Q: What are the two sequences?

A: The target is a DUF3263 domain-containing protein from Arthrobacter: MISERDQQRRTCAAFRQTSLSLYELWLRYVGLGGNAGEEEVDAYLYSSLLLPAFERDMLAHAVNEFIAEQPAPPRAPYSGEGRGGS

The starting binder is a nanobody, numbered sequentially along its chain: QVQLVESGGGVVQPGRSLRLSCAASGSTSSINNMGWYRQAPGKQRELVASIRIDSGTTNYADSVKGRFTISRDNSKNTMYLQMNSLKPEDTAVYYCYAVSMYRSGGLFTLLGEYWGQGTQVTVSS

Computed backbone of the complex, before any changes:
């Protein structure tokens, strides 16, 4: 089990790699059933407020759902990809 | 499994009201949270309002606070969105949404996320 601080840091890091605004993250979190207000989520992500584990997990899930919605990174092609000549 | 069916969308003039309904069927006893999302052309889907089944606690997007009211009729497994003082900016497809999850020892387990087919709301003169 990770610490509360470790979860906060890693969730914030993941969130900052996304194109989500704080408001957009908060809306997704509320859509899952989250109880914290936007200001409380802001305070949690920047280490000024602790949230109960269930709330932290819902925030993490909201970030991860958005990440899963993004296009996969480009893959390097094999020589046979495409239809070899038209 | 949960099926959601929306109704009540339509075309209305600015300043008027509409009431959306969402009927839930199937394994509805496992639903923890319900709500309404909307998606306008060229925009990301956004939460409009939500209601927690256990507490009745509601949340609203800032853009609709004071104008929209989410409610639920437990006896009919039906959720409503009362939309007053409608603006052209409210034009979108509105989707009913439900979440089933389990909470044990502070742990989060998502059992399912369910979406309705969507109902069009158009606010225009």
């Amino acid at each position: 089990m990770i610490s509360e601080r470790d979860q906060q840091r890693r969730t914030c890091a993941a969130f900052r790699q996304t194109s989500l605004s704080l408001y957009e993250l908060w809306l997704r979190y509320v859509g899952l059933g989250g109880n914290a207000g936007e200001e409380e989520v802001d305070a949690y992500l920047y280490s000024s407020l602790l949230l109960p584990a269930f709330e932290r997990d819902m925030l993490a899930h909201a970030v991860n759902e958005f990440i899963a919605e993004q296009p996969a990174p480009p893959r390097a092609p094999y020589s046979g990809e495409g239809r070899g000549g038209s | 499994q949960v099926q959601l069916v929306e109704s009540g969308g339509g075309v209305v003039q600015p300043g008027r009201s509409l009431r959306l309904s969402c009927a839930a069927s199937g394994s509805t006893s496992s639903i923890n949270n319900m709500g309404w999302y909307r998606q306008a052309p060229g925009k990301q889907r956004e939460l409009v309002a939500s209601i927690r089944i256990d507490s009745g606690t509601t949340n609203y997007a800032d853009s609709v606070k004071g104008r929209f009211t989410i409610s639920r009729d437990n006896s009919k497994n039906t959720m409503y969105l009362q939309m007053n003082s409608l603006k052209p900016e409210d034009t979108a497809v509105y989707y009913c949404y439900a979440v089933s999850m389990y909470r044990s020892g502070g742990l989060f387990t998502l059992l399912g996320e369910y979406w309705g087919q969507g109902t069009q709301v158009t606010v225009s003169s």

Q: Where is the site?

A: It spans the target's helical residues Y23 to L32 and A53 to E65, plus the loop from G33 to N35, and mixes hydrophobic side chains with acidic ones. All structures and binding effects discussed here are inferred by computation, and none is measured.

Q: What do F108W and E113N, in the binder's CDR3, do to the starting design?

A: The design ranks lower. One replacement enlarges an aromatic ring and the other removes a negative charge, but neither this design nor the parent sequence can be placed reliably on the target, so contacts offer no explanation.

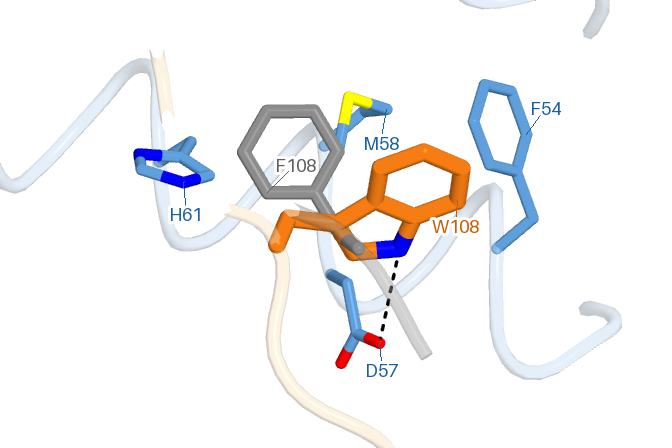
F108W is shown near target F54, D57, M58 and H61, with the old side chain gray, the new one orange and target residues blue. Here and below, any dashes link polar atoms that lie close in one sampled model; only those that persist from model to model count as bonds in the text.

Q: What about S50E and R52N in CDR2?

A: This pair also ranks lower. It makes the loop more negative, and the binding mode stays uncertain.

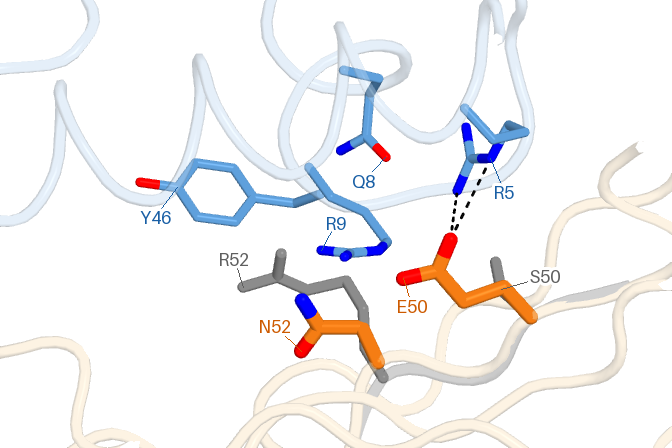
S50E and R52N appear near target R5, Q8, R9 and Y46, with the old binder laid onto the new pose.

Q: And R52L with T57Y, in the same loop?

A: The result is a lower rank. Trading a charge and a small polar group for more hydrophobic side chains yields no dependable placement.

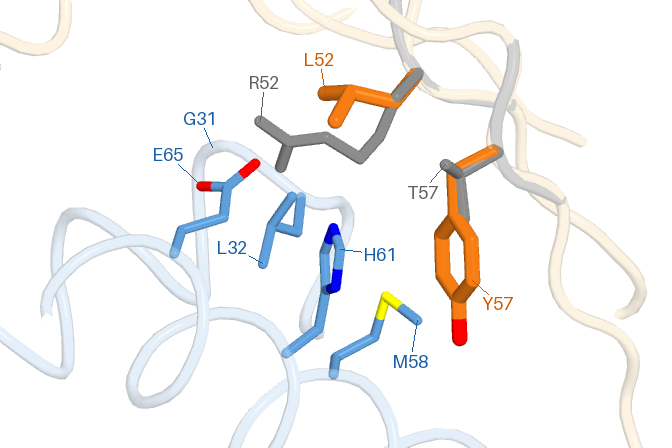
R52L and T57Y appear near target G31, L32, M58, H61 and E65, with the old binder laid onto the new pose.

Q: How does S50N in CDR2 fare with L107E in CDR3?

A: It ranks below the parent sequence. Both positions become more polar, but with the pose unresolved, neither can be singled out.

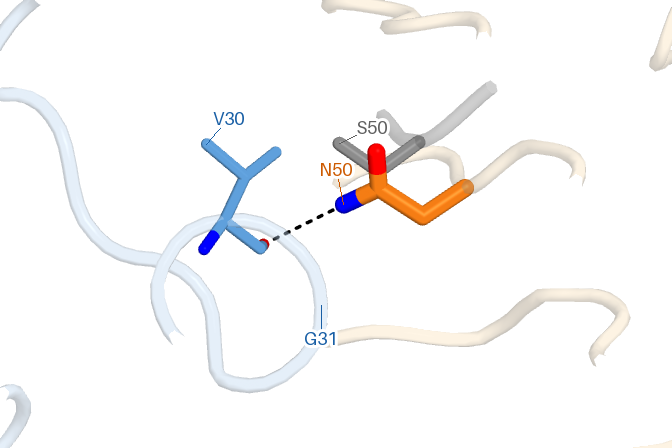
S50N is shown beside target V30 and G31.

Q: What does N33M do in CDR1?

A: It lowers the rank. Methionine lacks asparagine's hydrogen-bonding amide, though there is no trustworthy interface to show whether that is the cause.

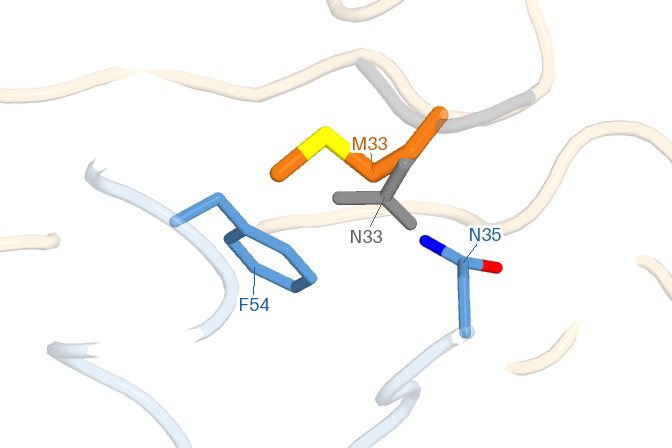
N33M appears near target N35 and F54, with the old binder laid onto the new pose.

Q: And G106A in CDR3?

A: The rank is essentially unchanged. The alanine, one methyl group larger, finds no lasting contact with the target. The starting design remains the parent sequence.

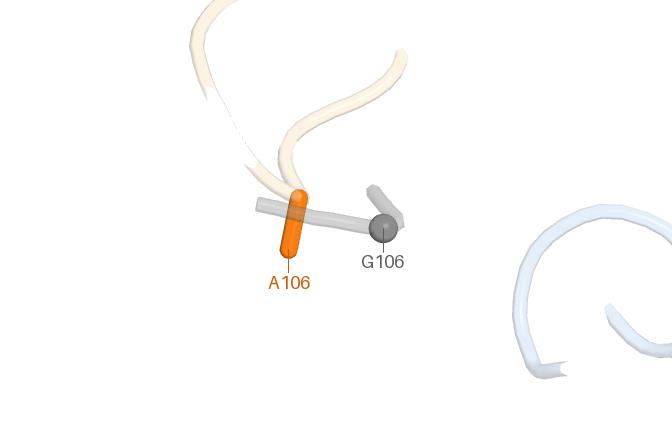
G106A is shown with no target residue close enough to draw.

Q: What happens with S55T in CDR2 and F108L in CDR3?

A: The design ranks higher, and both replacements are carried forward. A defined pose now emerges. Binder T55 hydrogen-bonds to target N35 and rests against it, while binder L108 nestles among target F54, D57, M58 and H61. Threonine adds a methyl while keeping the hydroxyl, and leucine may fit the helix surface more easily than a rigid ring, but their contributions cannot be separated.

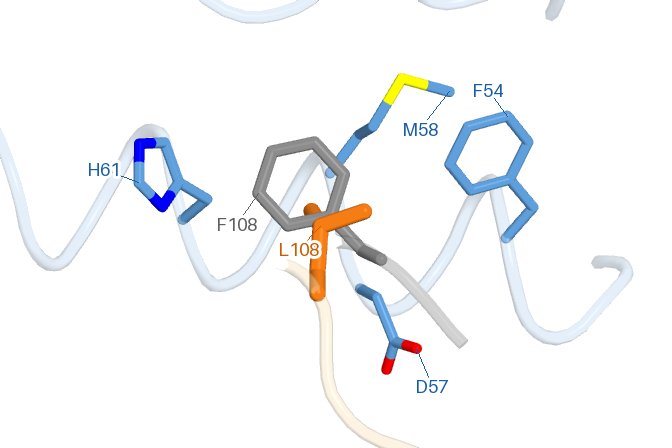
F108L is shown against target F54, D57, M58 and H61.

Q: How does R103Y in CDR3 compare with that parent sequence?

A: It ranks higher and is kept. The arginine lies against target A53 and F54 and forms a salt bridge with D57. The tyrosine lies against F54 and D57 and hydrogen-bonds to D57. A ring with a polar tip plausibly suits this aromatic and acidic pair well enough to outweigh the lost salt bridge. Binder R52 also stops leaning on target G33.

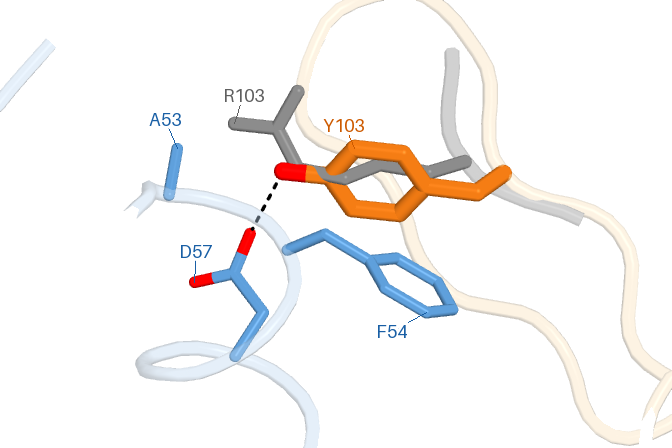
R103Y is shown with target A53, F54 and D57.

Q: What about N33Y in CDR1 with N59V in CDR2?

A: That design ranks far lower. In the parent sequence, binder N33 hydrogen-bonds to the backbone of target V30 and G31 and sits against L32 and G33, while binder N59 touches W26 and V30. After the replacements, no reliable pose remains. A bulky tyrosine probably cannot reproduce the small amide's bonds at the helix end, although the valine may share the blame.

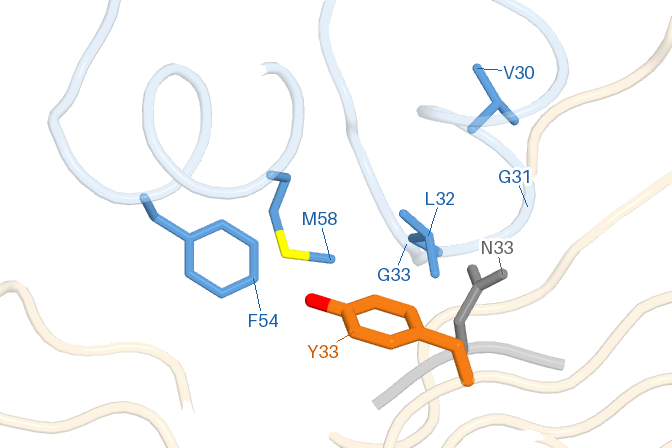
N33Y is shown with target V30, G31, L32, G33, F54 and M58.

Q: What does R52G do in CDR2?

A: The rank drops. Binder R52 hydrogen-bonds to the backbone of target G33, lies along N35 and F54, and forms a salt bridge with E55. Glycine keeps none of this. The pose shifts, and binder T55 and M101 lose their packing against target N35 and L32 respectively, suggesting that the arginine also positions the binder.

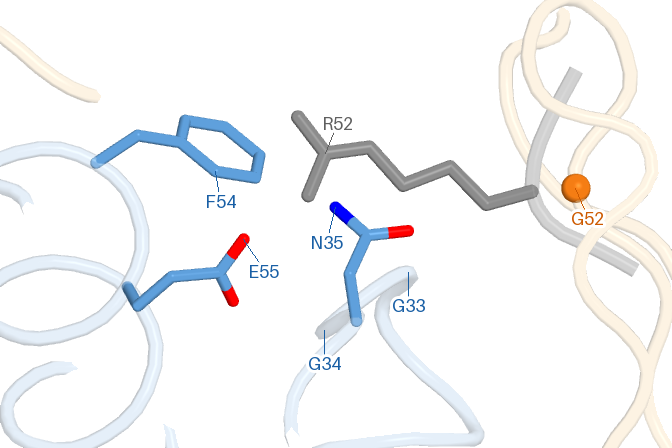
R52G is shown with target G33, G34, N35, F54 and E55.

Q: And N32H in CDR1 together with N59D in CDR2?

A: They rank lower. Binder N32 hydrogen-bonds to the backbone of target L32, whereas histidine bonds to that of G33 and touches G33 and F54. Binder D59 keeps the contacts with target W26 and V30, but sets a charge beside those hydrophobic groups, which may be costly. Elsewhere, binder L47 and R52 gain contacts while T55 and M101 lose some, so the cause is unclear.

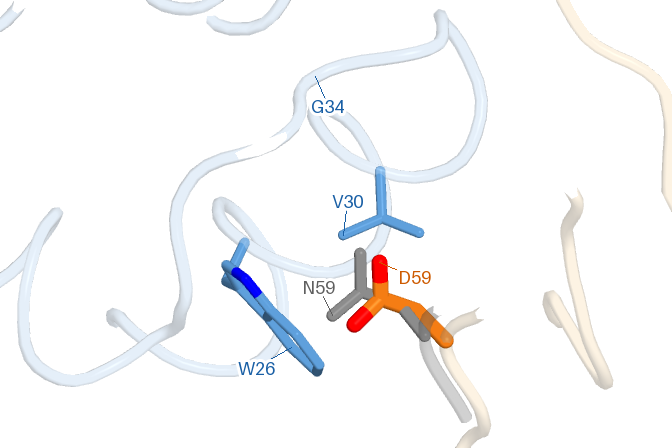
N59D is shown with target W26, V30 and G34.

Q: How does T57S in CDR2 fare?

A: It ranks below the parent sequence. Binder T57 both hydrogen-bonds to target N35 and presses against it, but serine only grazes it, and binder T55 loses its packing there too. Threonine's methyl likely helps hold the hydroxyl and the loop in place.

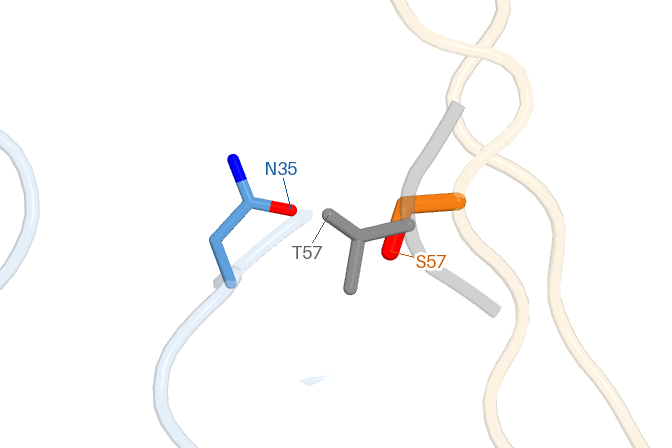
T57S is shown beside target N35.

Q: What about R52L by itself?

A: This design ranks far lower. Leucine can supply neither the hydrogen bond to target G33 nor the salt bridge to E55, and the pose becomes uncertain. Hydrophobic bulk appears to be no substitute for arginine's reach and charge.

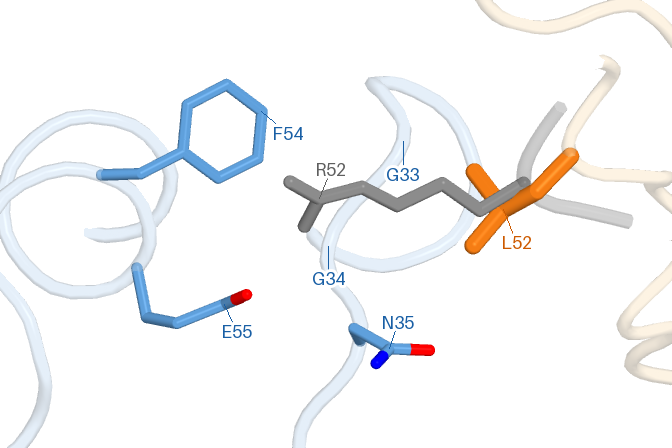
R52L is shown with target G33, G34, N35, F54 and E55.

Q: What comes of Y102T and L110K in CDR3?

A: The design ranks far higher and becomes the parent sequence. Binder L110 only brushes target H61 and E65, whereas lysine forms a salt bridge with E65. Binder E113 also no longer sits close to that like-charged residue. Packing rearranges as well: binder L47 gains target G31, V99 takes over L32 from M101, and M101 takes over H61 from L108. Position 102 has no persistent contact either way, so the lysine is the more obvious explanation, though the threonine could act through the loop's shape.

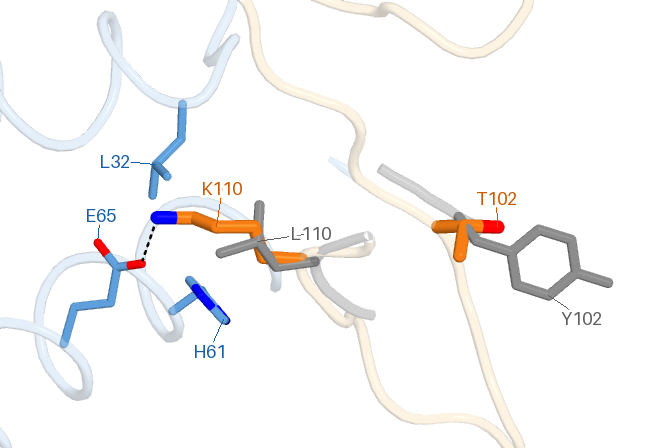
Y102T and L110K are shown with target L32, H61 and E65.

Q: And R52T in CDR2 with K110V in CDR3?

A: The rank is lower. Binder T52 touches target G33 and hydrogen-bonds to N35, while V110 rests on H61, but the salt bridges to E55 and E65 are both gone. Binder E113 again approaches E65, and although L108 regains H61, binder L47, T55 and V99 lose packing. This fits a preference for positive charges here, without showing which matters more.

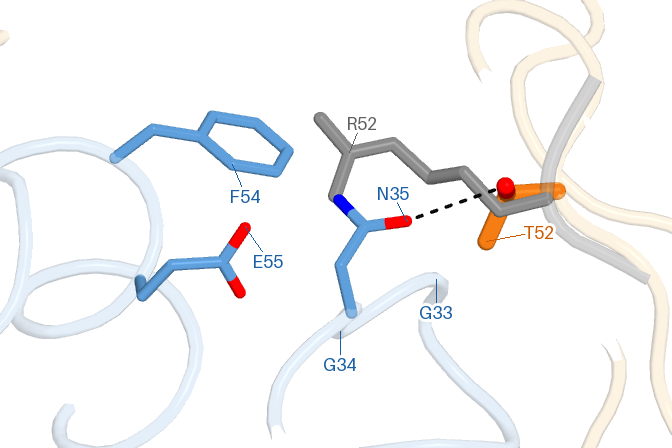
R52T is shown with target G33, G34, N35, F54 and E55.

Q: What do S50Y and R52I do in CDR2?

A: Together they rank far lower, with no credible pose. Binder S50 only skims target V30, and tyrosine may be too large for the gap. Isoleucine removes the arginine's bonds to G33 and E55, which could suffice, given the result with leucine.

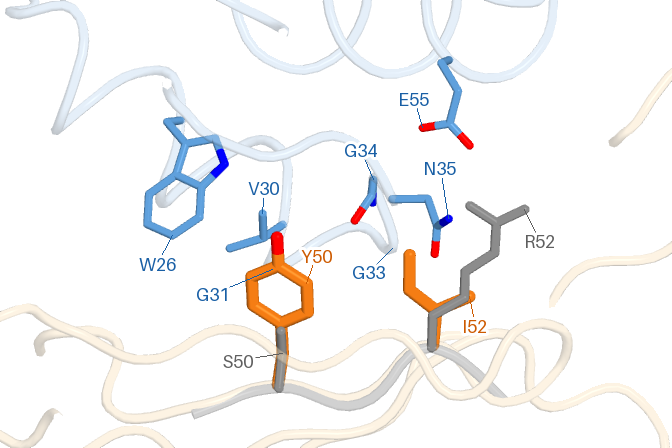
S50Y and R52I appear near target W26, V30, G33, N35 and E55, with the variant laid onto the earlier design's pose.

Q: Which design is best overall?

A: The one carrying S55T, Y102T, R103Y, F108L and L110K, which ranks far higher than the start and has a confidently predicted interface: QVQLVESGGGVVQPGRSLRLSCAASGSTSSINNMGWYRQAPGKQRELVASIRIDTGTTNYADSVKGRFTISRDNSKNTMYLQMNSLKPEDTAVYYCYAVSMTYSGGLLTKLGEYWGQGTQVTVSS

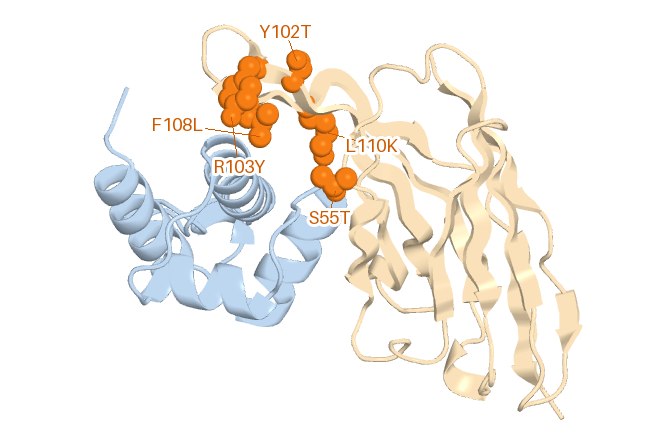
The final complex is shown with the target pale blue, the binder pale orange and the side chains that differ from the start as orange spheres.

Q: What does this target want from a binder?

A: The predictions favor long, positive side chains at binder positions 52 and 110, facing target E55 and E65. Between those acids, they favor tyrosine at 103 against F54 and D57, and leucine at 108 against F54 and M58, with V99 and M101 adding hydrophobic packing.

At the target's helix end and loop, they favor compact polar residues: binder N32 and N33 for the backbone, and T55 and T57 for N35. Binder N59 covers target W26 and V30, while framework L47 and D62, never varied, meet L27 and Y23 respectively.

They argue most clearly against replacing R52, since every design that does so ranks lower, and against trimming T57 to serine or putting methionine at 33. Bulky rings at 33 or 50 and an acid at 59 also look unfavorable, though that evidence comes only from paired replacements.